Side-chain changes in a minibinder against a YhcH/YjgK/YiaL family protein

The surface covered on the target, a YhcH/YjgK/YiaL family protein from Chitinibacteraceae, consists of strands and neighbouring loops. It presents exposed backbone groups, nonpolar patches and charged side chains to a 63-residue minibinder. All structures and outcomes here are computed predictions, untested by experiment.

Target sequence: MFIGNLANWPQQRAVLPDAVNRALDALAQHDLHAMPAGRYEIDGDRLFFMIQEMLTQPFEAGKPEAHHRYADIQLLLSGEEGFGVAPADAALAVVDDRFDSRDIAFYAAPANEQRINLQPGDFVVFYPGELHRPGRCVAGSMPIRKVVVKIDRALLGL

Starting binder: GRKRWKYRYRYYLYKENGEYFYIFRLFDLAGNLLHERRVNAPEFQEFMLSVMSEEDVLAFIRK

Modelled complex:
């Protein structure tokens, strides 16, 4: 798990995987604020991103989730987004398993869950298995725009 | 293993009379609009959480 900002990213490239830097370089070629929400391919289903628009919801209305095939880069474009985050935990109870069909499962709340708040330009990298509860209110429910990059774990050597 | 999609989807969040909804649009690769659907927020959030394949998008537009 890596918490960063686009303004600081050039100084931090050396500590990020090549596939993460490739994804961020590809994002930098777009006027992301002008693009409609939807799915955009960089390299078919191995590397793609979504531009998402949604309303933030109360923390307790969310469920911790993780992925098996993909790593995420979640970059906030506008608004304020809260997350619950925790390290991968093989012992955490799965409450809704959709890995085979959707590459997602939902979990019981981890006891070591930390809360983070993103501002526009902040991003988080979630590697496969890392727990996240996205789309949470900071001050109250509001519209957000964000990018969710999907990086096939094969590109990370995982 | 590299799969390219034959369709593209785009969507827009709107507020009207105090309520939020989405306009969902499906396009071919030439940019022709193939399908448009107004969707309530709970149904669209299920779509956003669960779409992994082009078949999932096609199943969504059949509803």
């Amino acid at each position: 798990m890596f918490i960063g900002n686009l303004a600081n990213w050039p100084q931090q490239r050396a500590v990020l995987p090549d596939a993460v830097n490739r994804a961020l370089d590809a994002l930098a070629q777009h006027d992301l604020h002008a693009m409609p929400a939807g799915r955009y391919e960089i390299d078919g289903d191995r590397l793609f991103f979504m531009i998402q628009e949604m309303l933030t919801q109360p923390f307790e209305a969310g469920k911790p989730e993780a992925h098996h095939r993909y790593a995420d880069i979640q970059l906030l474009l506008s608004g304020e987004e809260g997350f619950g985050v925790a390290p991968a935990d093989a012992a955490l109870a799965v409450v809704d398993d959709r890995f085979d069909s959707r590459d997602i499962a939902f979990y019981a709340a981890p006891a070591n869950e930390q809360r983070i708040n993103l501002q526009p330009g902040d991003f988080v990298v979630f590697y496969p298995g890392e727990l996240h509860r996205p789309g949470r209110c900071v001050a109250g429910s509001m519209p957000i725009r964000k990018v969710v990059v999907k990086i096939d774990r094969a590109l990370l050597g995982l | 293993g590299r799969k390219r999609w034959k369709y593209r989807y785009r969507y827009y969040l709107y507020k009207e009379n105090g309520e939020y909804f989405y306009i969902f649009r499906l396009f071919d690769l030439a940019g022709n609009l193939l399908h448009e659907r107004r969707v309530n927020a709970p149904e669209f959030q299920e779509f956003m959480l669960s779409v992994m394949s082009e078949e999932d998008v096609l199943a969504f537009i059949r509803k």

At the start, the binder's first strand runs along target P36 to Y40 and reaches target E53 and M54. Its N-terminal loop meets target D43 and D45, and the loop between its helices lies against target R102. Each trial alters the incumbent, the best design so far. Residues belong to the binder unless marked as the target's.

1. After Y9D/R10T, predicted affinity is far lower. In the first strand, Y9 rests on target G38 and R39, while R10 packs against target P36 and Y40 and hydrogen-bonds to target Y40 and the R39 backbone. D9 only grazes the surface, and T10 retains just target P36. Lost packing probably matters, though the two changes cannot be separated.

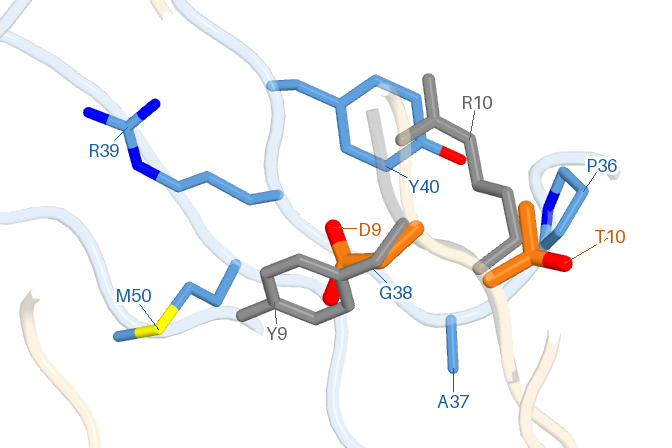
Y9D/R10T beside target P36 to Y40, with old side chains gray, new ones orange and target residues blue. Dashes in these pictures mark polar contacts in a single prediction; the discussion ignores those that don't recur across predictions.

2. For R2S/A41V, the computed verdict is stabilizing for binding. In the N-terminal loop, S2 replaces a salt bridge to target D43 with a hydrogen bond and removes a positive charge near target R46. In the first helix, V41 reaches target L55, where alanine had no steady contact. Either less repulsion or more packing could explain the gain, and both changes are carried forward.

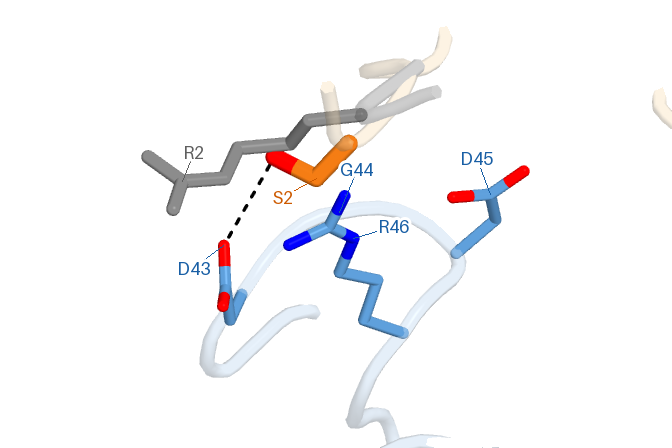
R2S beside target D43 to R46.

3. M52P is predicted to be favorable for binding and joins the incumbent. This loop position gives up its contacts with target Y70 and R102, but S50 now meets target I104, and V51 meets target F48 and M50. Proline restricts the backbone and may help by positioning its neighbours, even though some other contacts disappear.

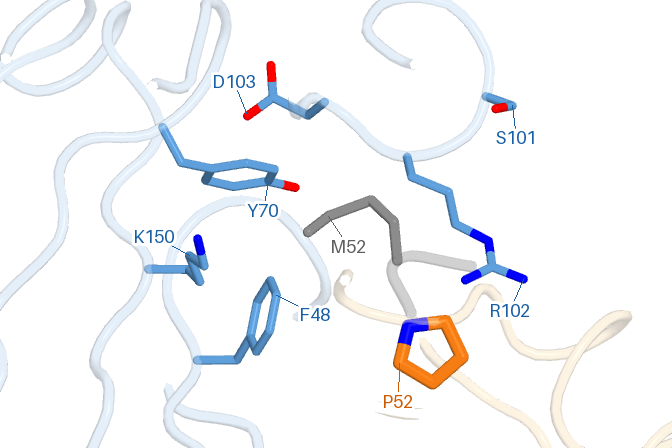
M52P with target F48, Y70 and R102.

4. After R10Y, modelled affinity is about the same, and R10 stays. Tyrosine loses both of the arginine's hydrogen bonds but still lies against target P36 and Y40. Covering these two rings appears to matter more here than charge or hydrogen bonding.

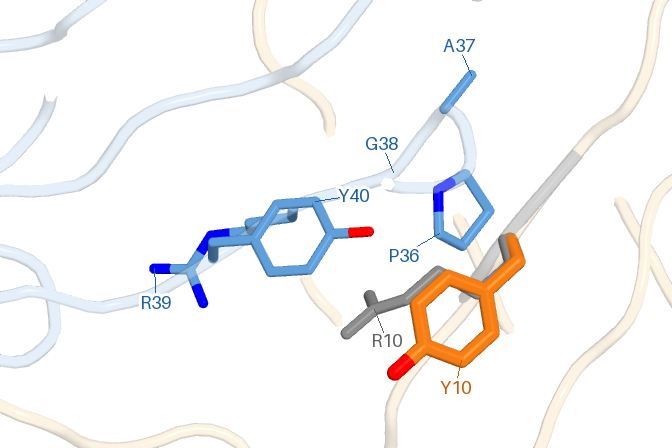
R10Y beside target P36 to Y40.

5. The prediction for L13R/P52F is strongly destabilizing for binding. In the first strand, R13 forms a salt bridge with target E53 and touches target P143, but loses the leucine's packing against target E53 and M54. F52 contacts target R102 while removing the proline's constraint. The new contacts apparently fail to repay the loss of leucine, proline or both.

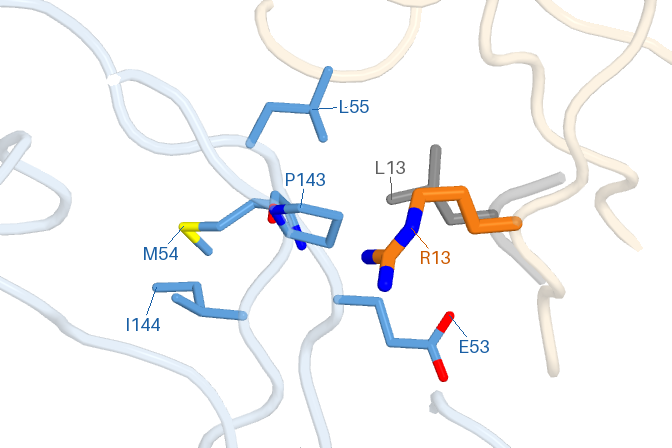
L13R with target E53, M54 and P143.

6. Y9S/R10E is predicted to be highly unfavorable for binding. S9 scarcely reaches the patch that tyrosine covers at target G38 and R39, and E10 keeps target P36 but loses target R39 and Y40. As in trial 1, shorter polar side chains seem unable to cover this stretch.

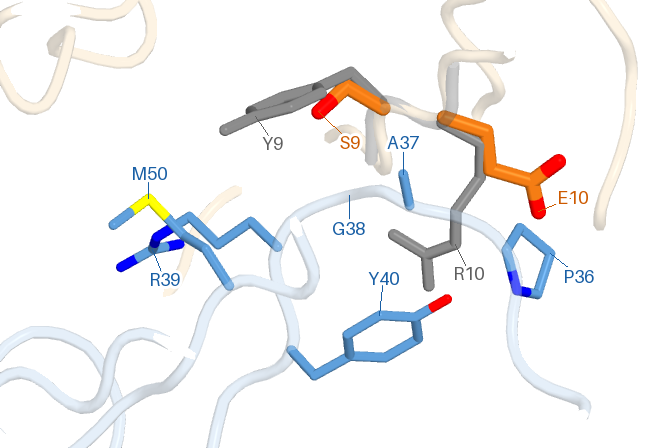
Y9S/R10E along target P36 to Y40.

7. After R10Y/Y11W, expected affinity is far lower. Y10 again packs without its hydrogen bonds. W11 keeps the backbone bond to target A37 and the packing against target A37 and G38, and adds target Q52. Since R10Y alone is neutral, suspicion falls on tryptophan, whose bulk may shift the strand: Y9 loses contact with target G38.

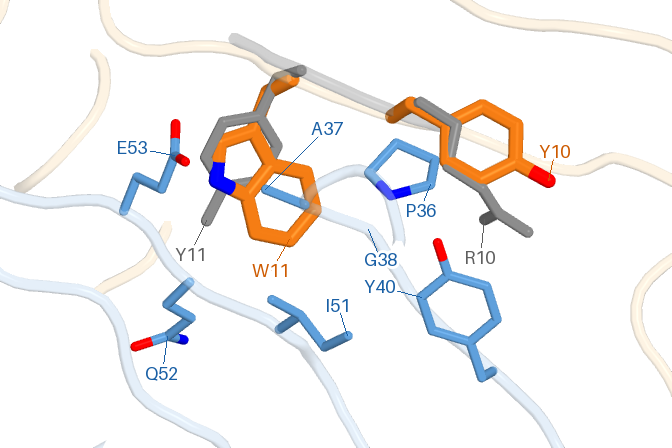
R10Y/Y11W with target P36, A37, G38, Y40 and Q52.

8. For W5K/L13D, the computed verdict is strongly destabilizing for binding. In the incumbent, loop residue W5 lies against target R39, and L13 against target E53 and M54. The variant cannot be placed reliably, so its contacts are unknown. Losing two nonpolar side chains and bringing an acid near target E53 are plausible causes.

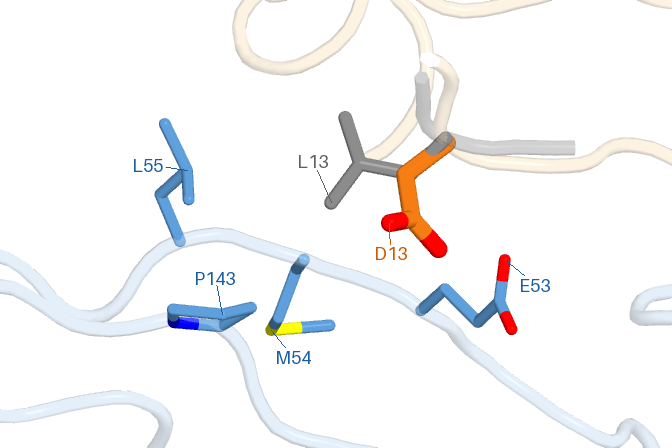
L13D, laid onto the incumbent's pose, with target E53, M54, L55 and P143.

9. L49P/S50T is predicted to be unfavorable for binding. In the loop between the helices, T50 preserves the serine's contacts with target R102 and I104, whereas P49 abandons the leucine's contact with target F106 and only brushes target Q52. Lost nonpolar packing or an ill-placed backbone constraint may be responsible, although neither change is tested alone.

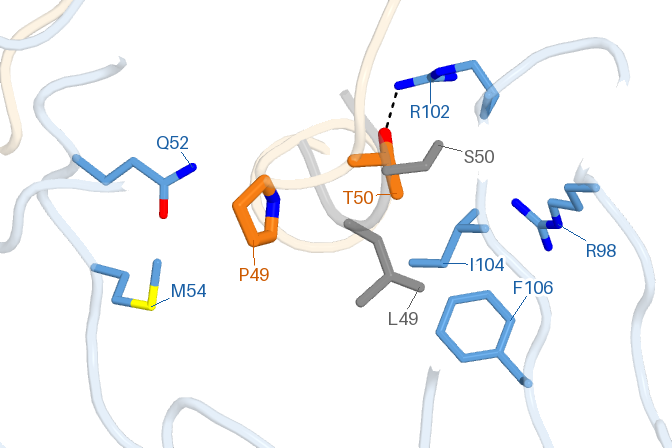
L49P/S50T with target Q52, R102, I104 and F106.

10. After Y11R, predicted affinity is lower. Arginine keeps the backbone bond to target A37 and reaches target Q52 and the E53 backbone, but no longer covers target G38. R10, Y12 and L13 each lose a contact, suggesting that the tyrosine ring helps seat the whole strand.

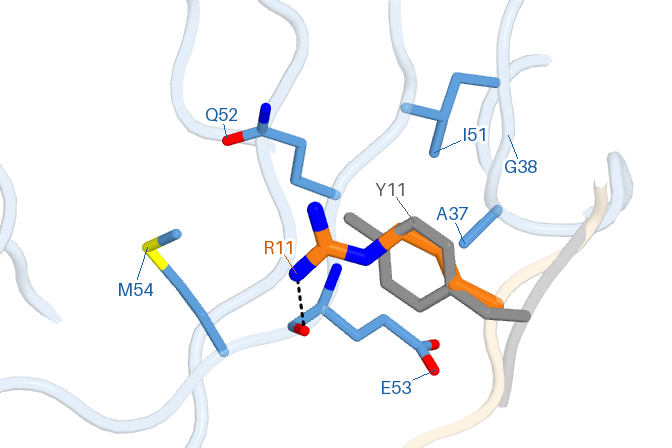
Y11R with target A37, G38, Q52 and E53.

11. The modelled verdict on S2A/R4T is neutral for binding, and neither change is kept. A2 loses the hydrogen bond to target D43 but still rests against target D43 and R46. Position 4 only skims target E41 and G44 with either side chain. The serine hydroxyl thus looks dispensable.

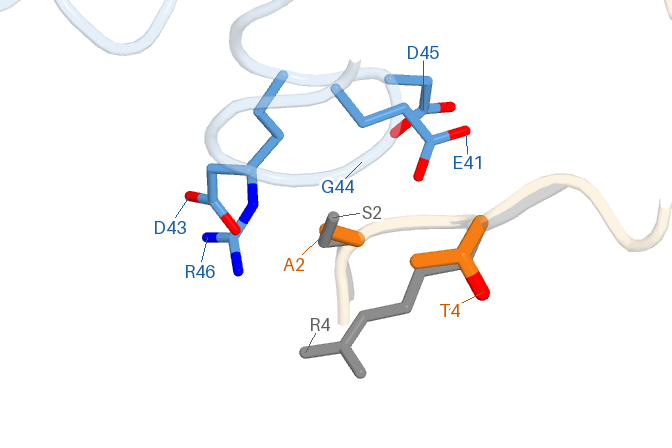
S2A/R4T with target E41, D43, G44 and R46.

12. Y22H/V51Y is predicted to be neutral for binding, so the incumbent stands. In the second strand, histidine preserves the tyrosine's hydrogen bond to the target E53 backbone. Y51 keeps target M50 and trades target F48 for target H67, I104 and K150. The wider reach brings no evident net benefit.

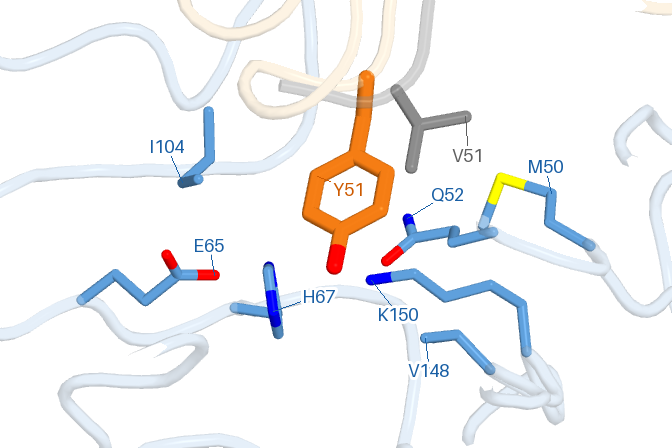
V51Y with target M50, H67, I104 and K150.

13. After Y9Q/Y20F, computed affinity is lower. Q9 makes a backbone hydrogen bond with target R39 but loses the ring's packing against target G38 and R39. In the second strand, F20 retains target L55 and adds target P143. The contacts point toward position 9, without excluding a cost at position 20.

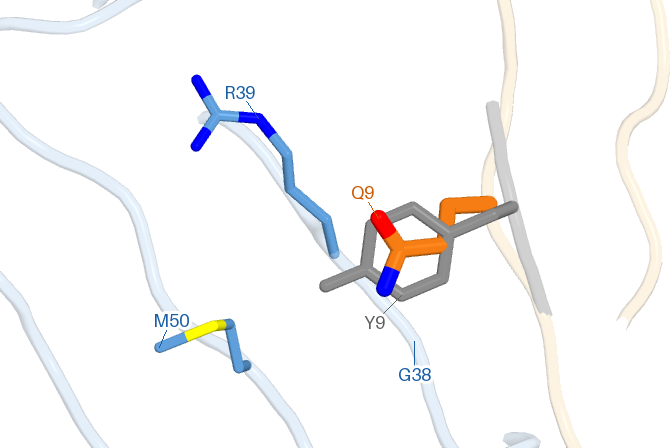
Y9Q with target G38, R39 and M50.

14. For L49V, the predicted verdict is neutral for binding, and leucine stays. Valine still reaches target F106, so a smaller branched side chain seems sufficient. This fits trial 9, where the poorer variant loses that contact.

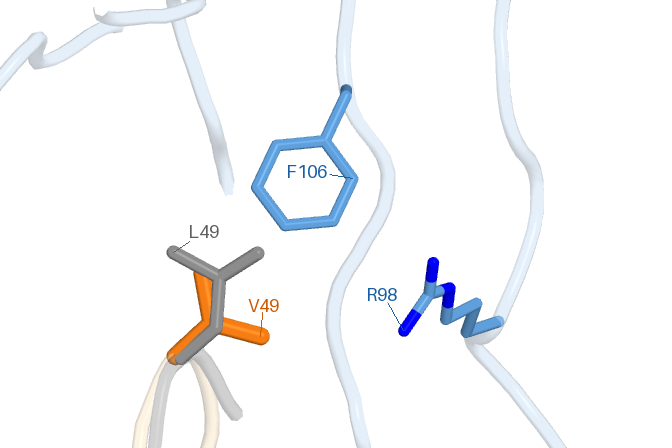
L49V with target R98 and F106.

15. Y9E is predicted to be unfavorable for binding. Glutamate lies against target R39 and forms a backbone bond with it, but makes no salt bridge and leaves target G38. R10 and L13 each lose a hydrogen bond, despite gains around the first helix. This single change supports a flat ring at position 9, probably because glycine leaves the target backbone open to close packing.

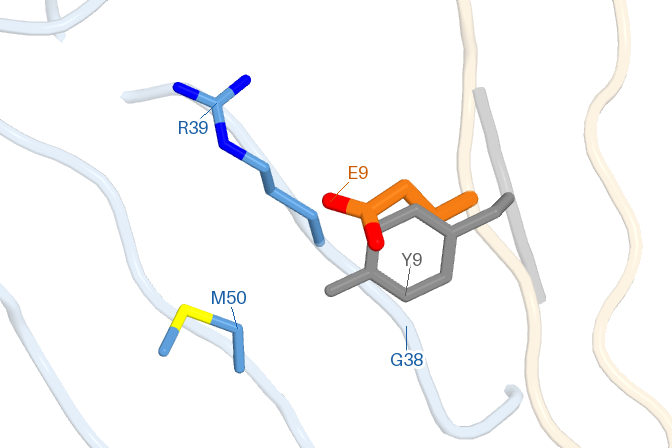
Y9E with target G38, R39 and M50.

16. After S2R/V51T, expected affinity is about the same, and the incumbent remains. R2 regains its salt bridge to target D43 along with its proximity to the like charge of target R46. T51 exchanges target F48 and M50 for target K150 and a hydrogen bond to the target R102 backbone. The effects may be small or may cancel.

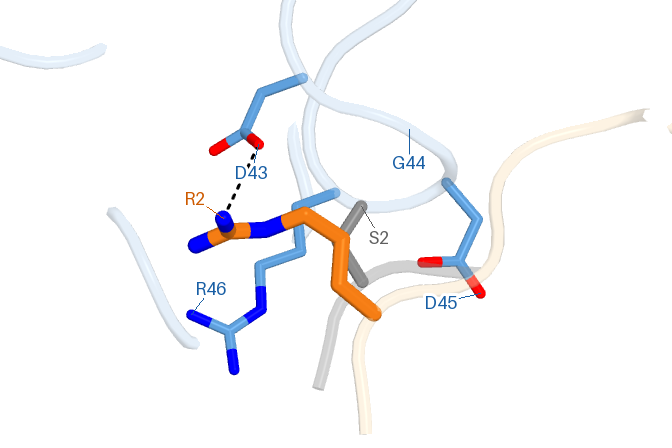
S2R beside target D43 to R46.

17. The computed verdict on K3R is neutral for binding, and lysine stays. Both residues hydrogen-bond to target D45 through their backbone, which probably explains why exchanging one basic side chain for another matters little.

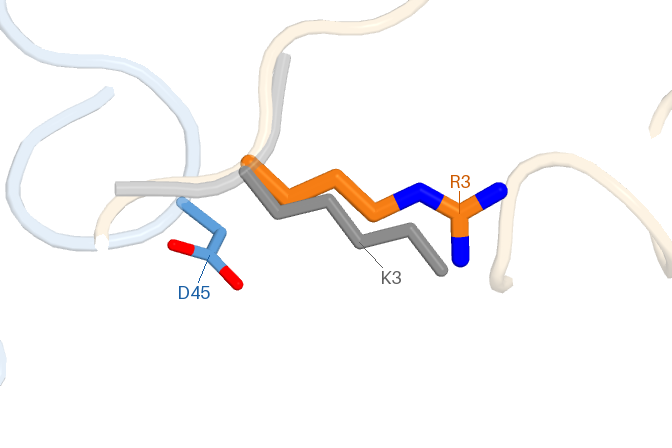
K3R beside target D45.

18. S50G/I61V is predicted to be favorable for binding, and both changes are carried forward. G50 gives up the serine's hydrogen bond to target R102 and most of its packing, but the backbones of F47 and L49 now bond to that arginine, and E46 regains a salt bridge with target R98. Glycine may let the loop settle differently. Position 61, in the second helix, has no steady target contact before or after, though an indirect contribution is possible.

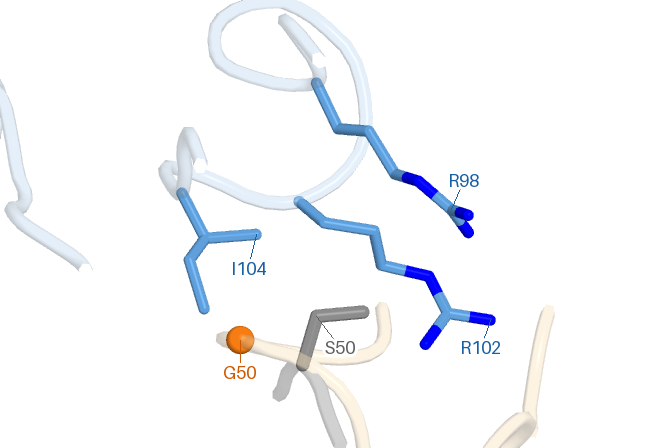
S50G with target R98, R102 and I104.

19. After Y11I/V51H, predicted affinity is far lower. I11 holds target A37 but loses target G38, and R10 and L13 each lose a hydrogen bond, as with Y11R. H51 leaves the valine's current partners, target Y70 and K150, for target H67, R102 and I104. A poorly seated strand is a reasonable explanation, but the loop may share the blame.

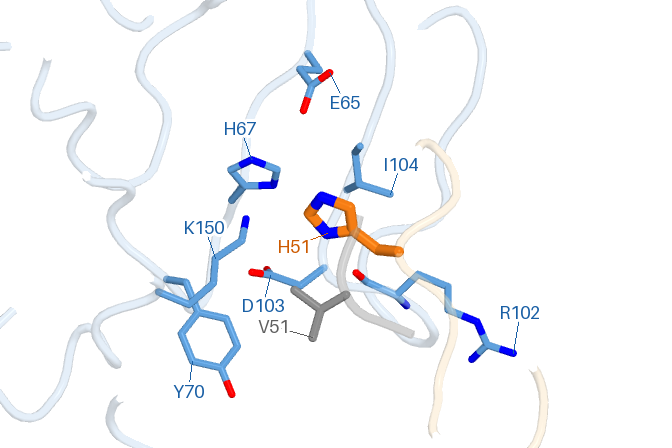
V51H with target H67, Y70, R102, I104 and K150.

The best design overall comes from trial 18. It carries R2S/A41V/S50G/M52P/I61V and is predicted to bind far better than the start.

Final binder: GSKRWKYRYRYYLYKENGEYFYIFRLFDLAGNLLHERRVNVPEFQEFMLGVPSEEDVLAFVRK

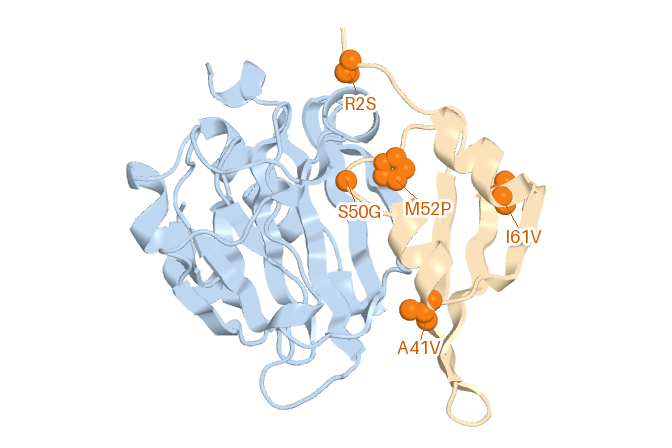
The final complex, with the target pale blue, the binder pale orange and side chains that differ from the start as orange spheres.

For this target, the predictions favor a first strand that closely covers target P36 to Y40 and continues to target E53 through L55. They prefer tyrosine at positions 9 and 11, over target G38, and a large side chain at position 10, arginine or tyrosine, spanning target P36 and Y40. Leucine appears best kept at position 13, although its replacements come only in pairs. Around this core, W5 and Y20 add packing, while the K3 backbone and Y22 supply hydrogen bonds.

Near target R102, the predictions favor a loop that offers backbone hydrogen bonds, with leucine or valine at position 49 against target F106, proline at 52 and probably glycine at 50. Acidic E46 and D56 pair with target R98 and R102, respectively. Positions 2 and 51 accept several side chains. The modelled results argue against small or acidic residues in place of Y9 and R10, arginine and probably tryptophan or isoleucine at 11, and, less certainly, charge at 13 or proline at 49.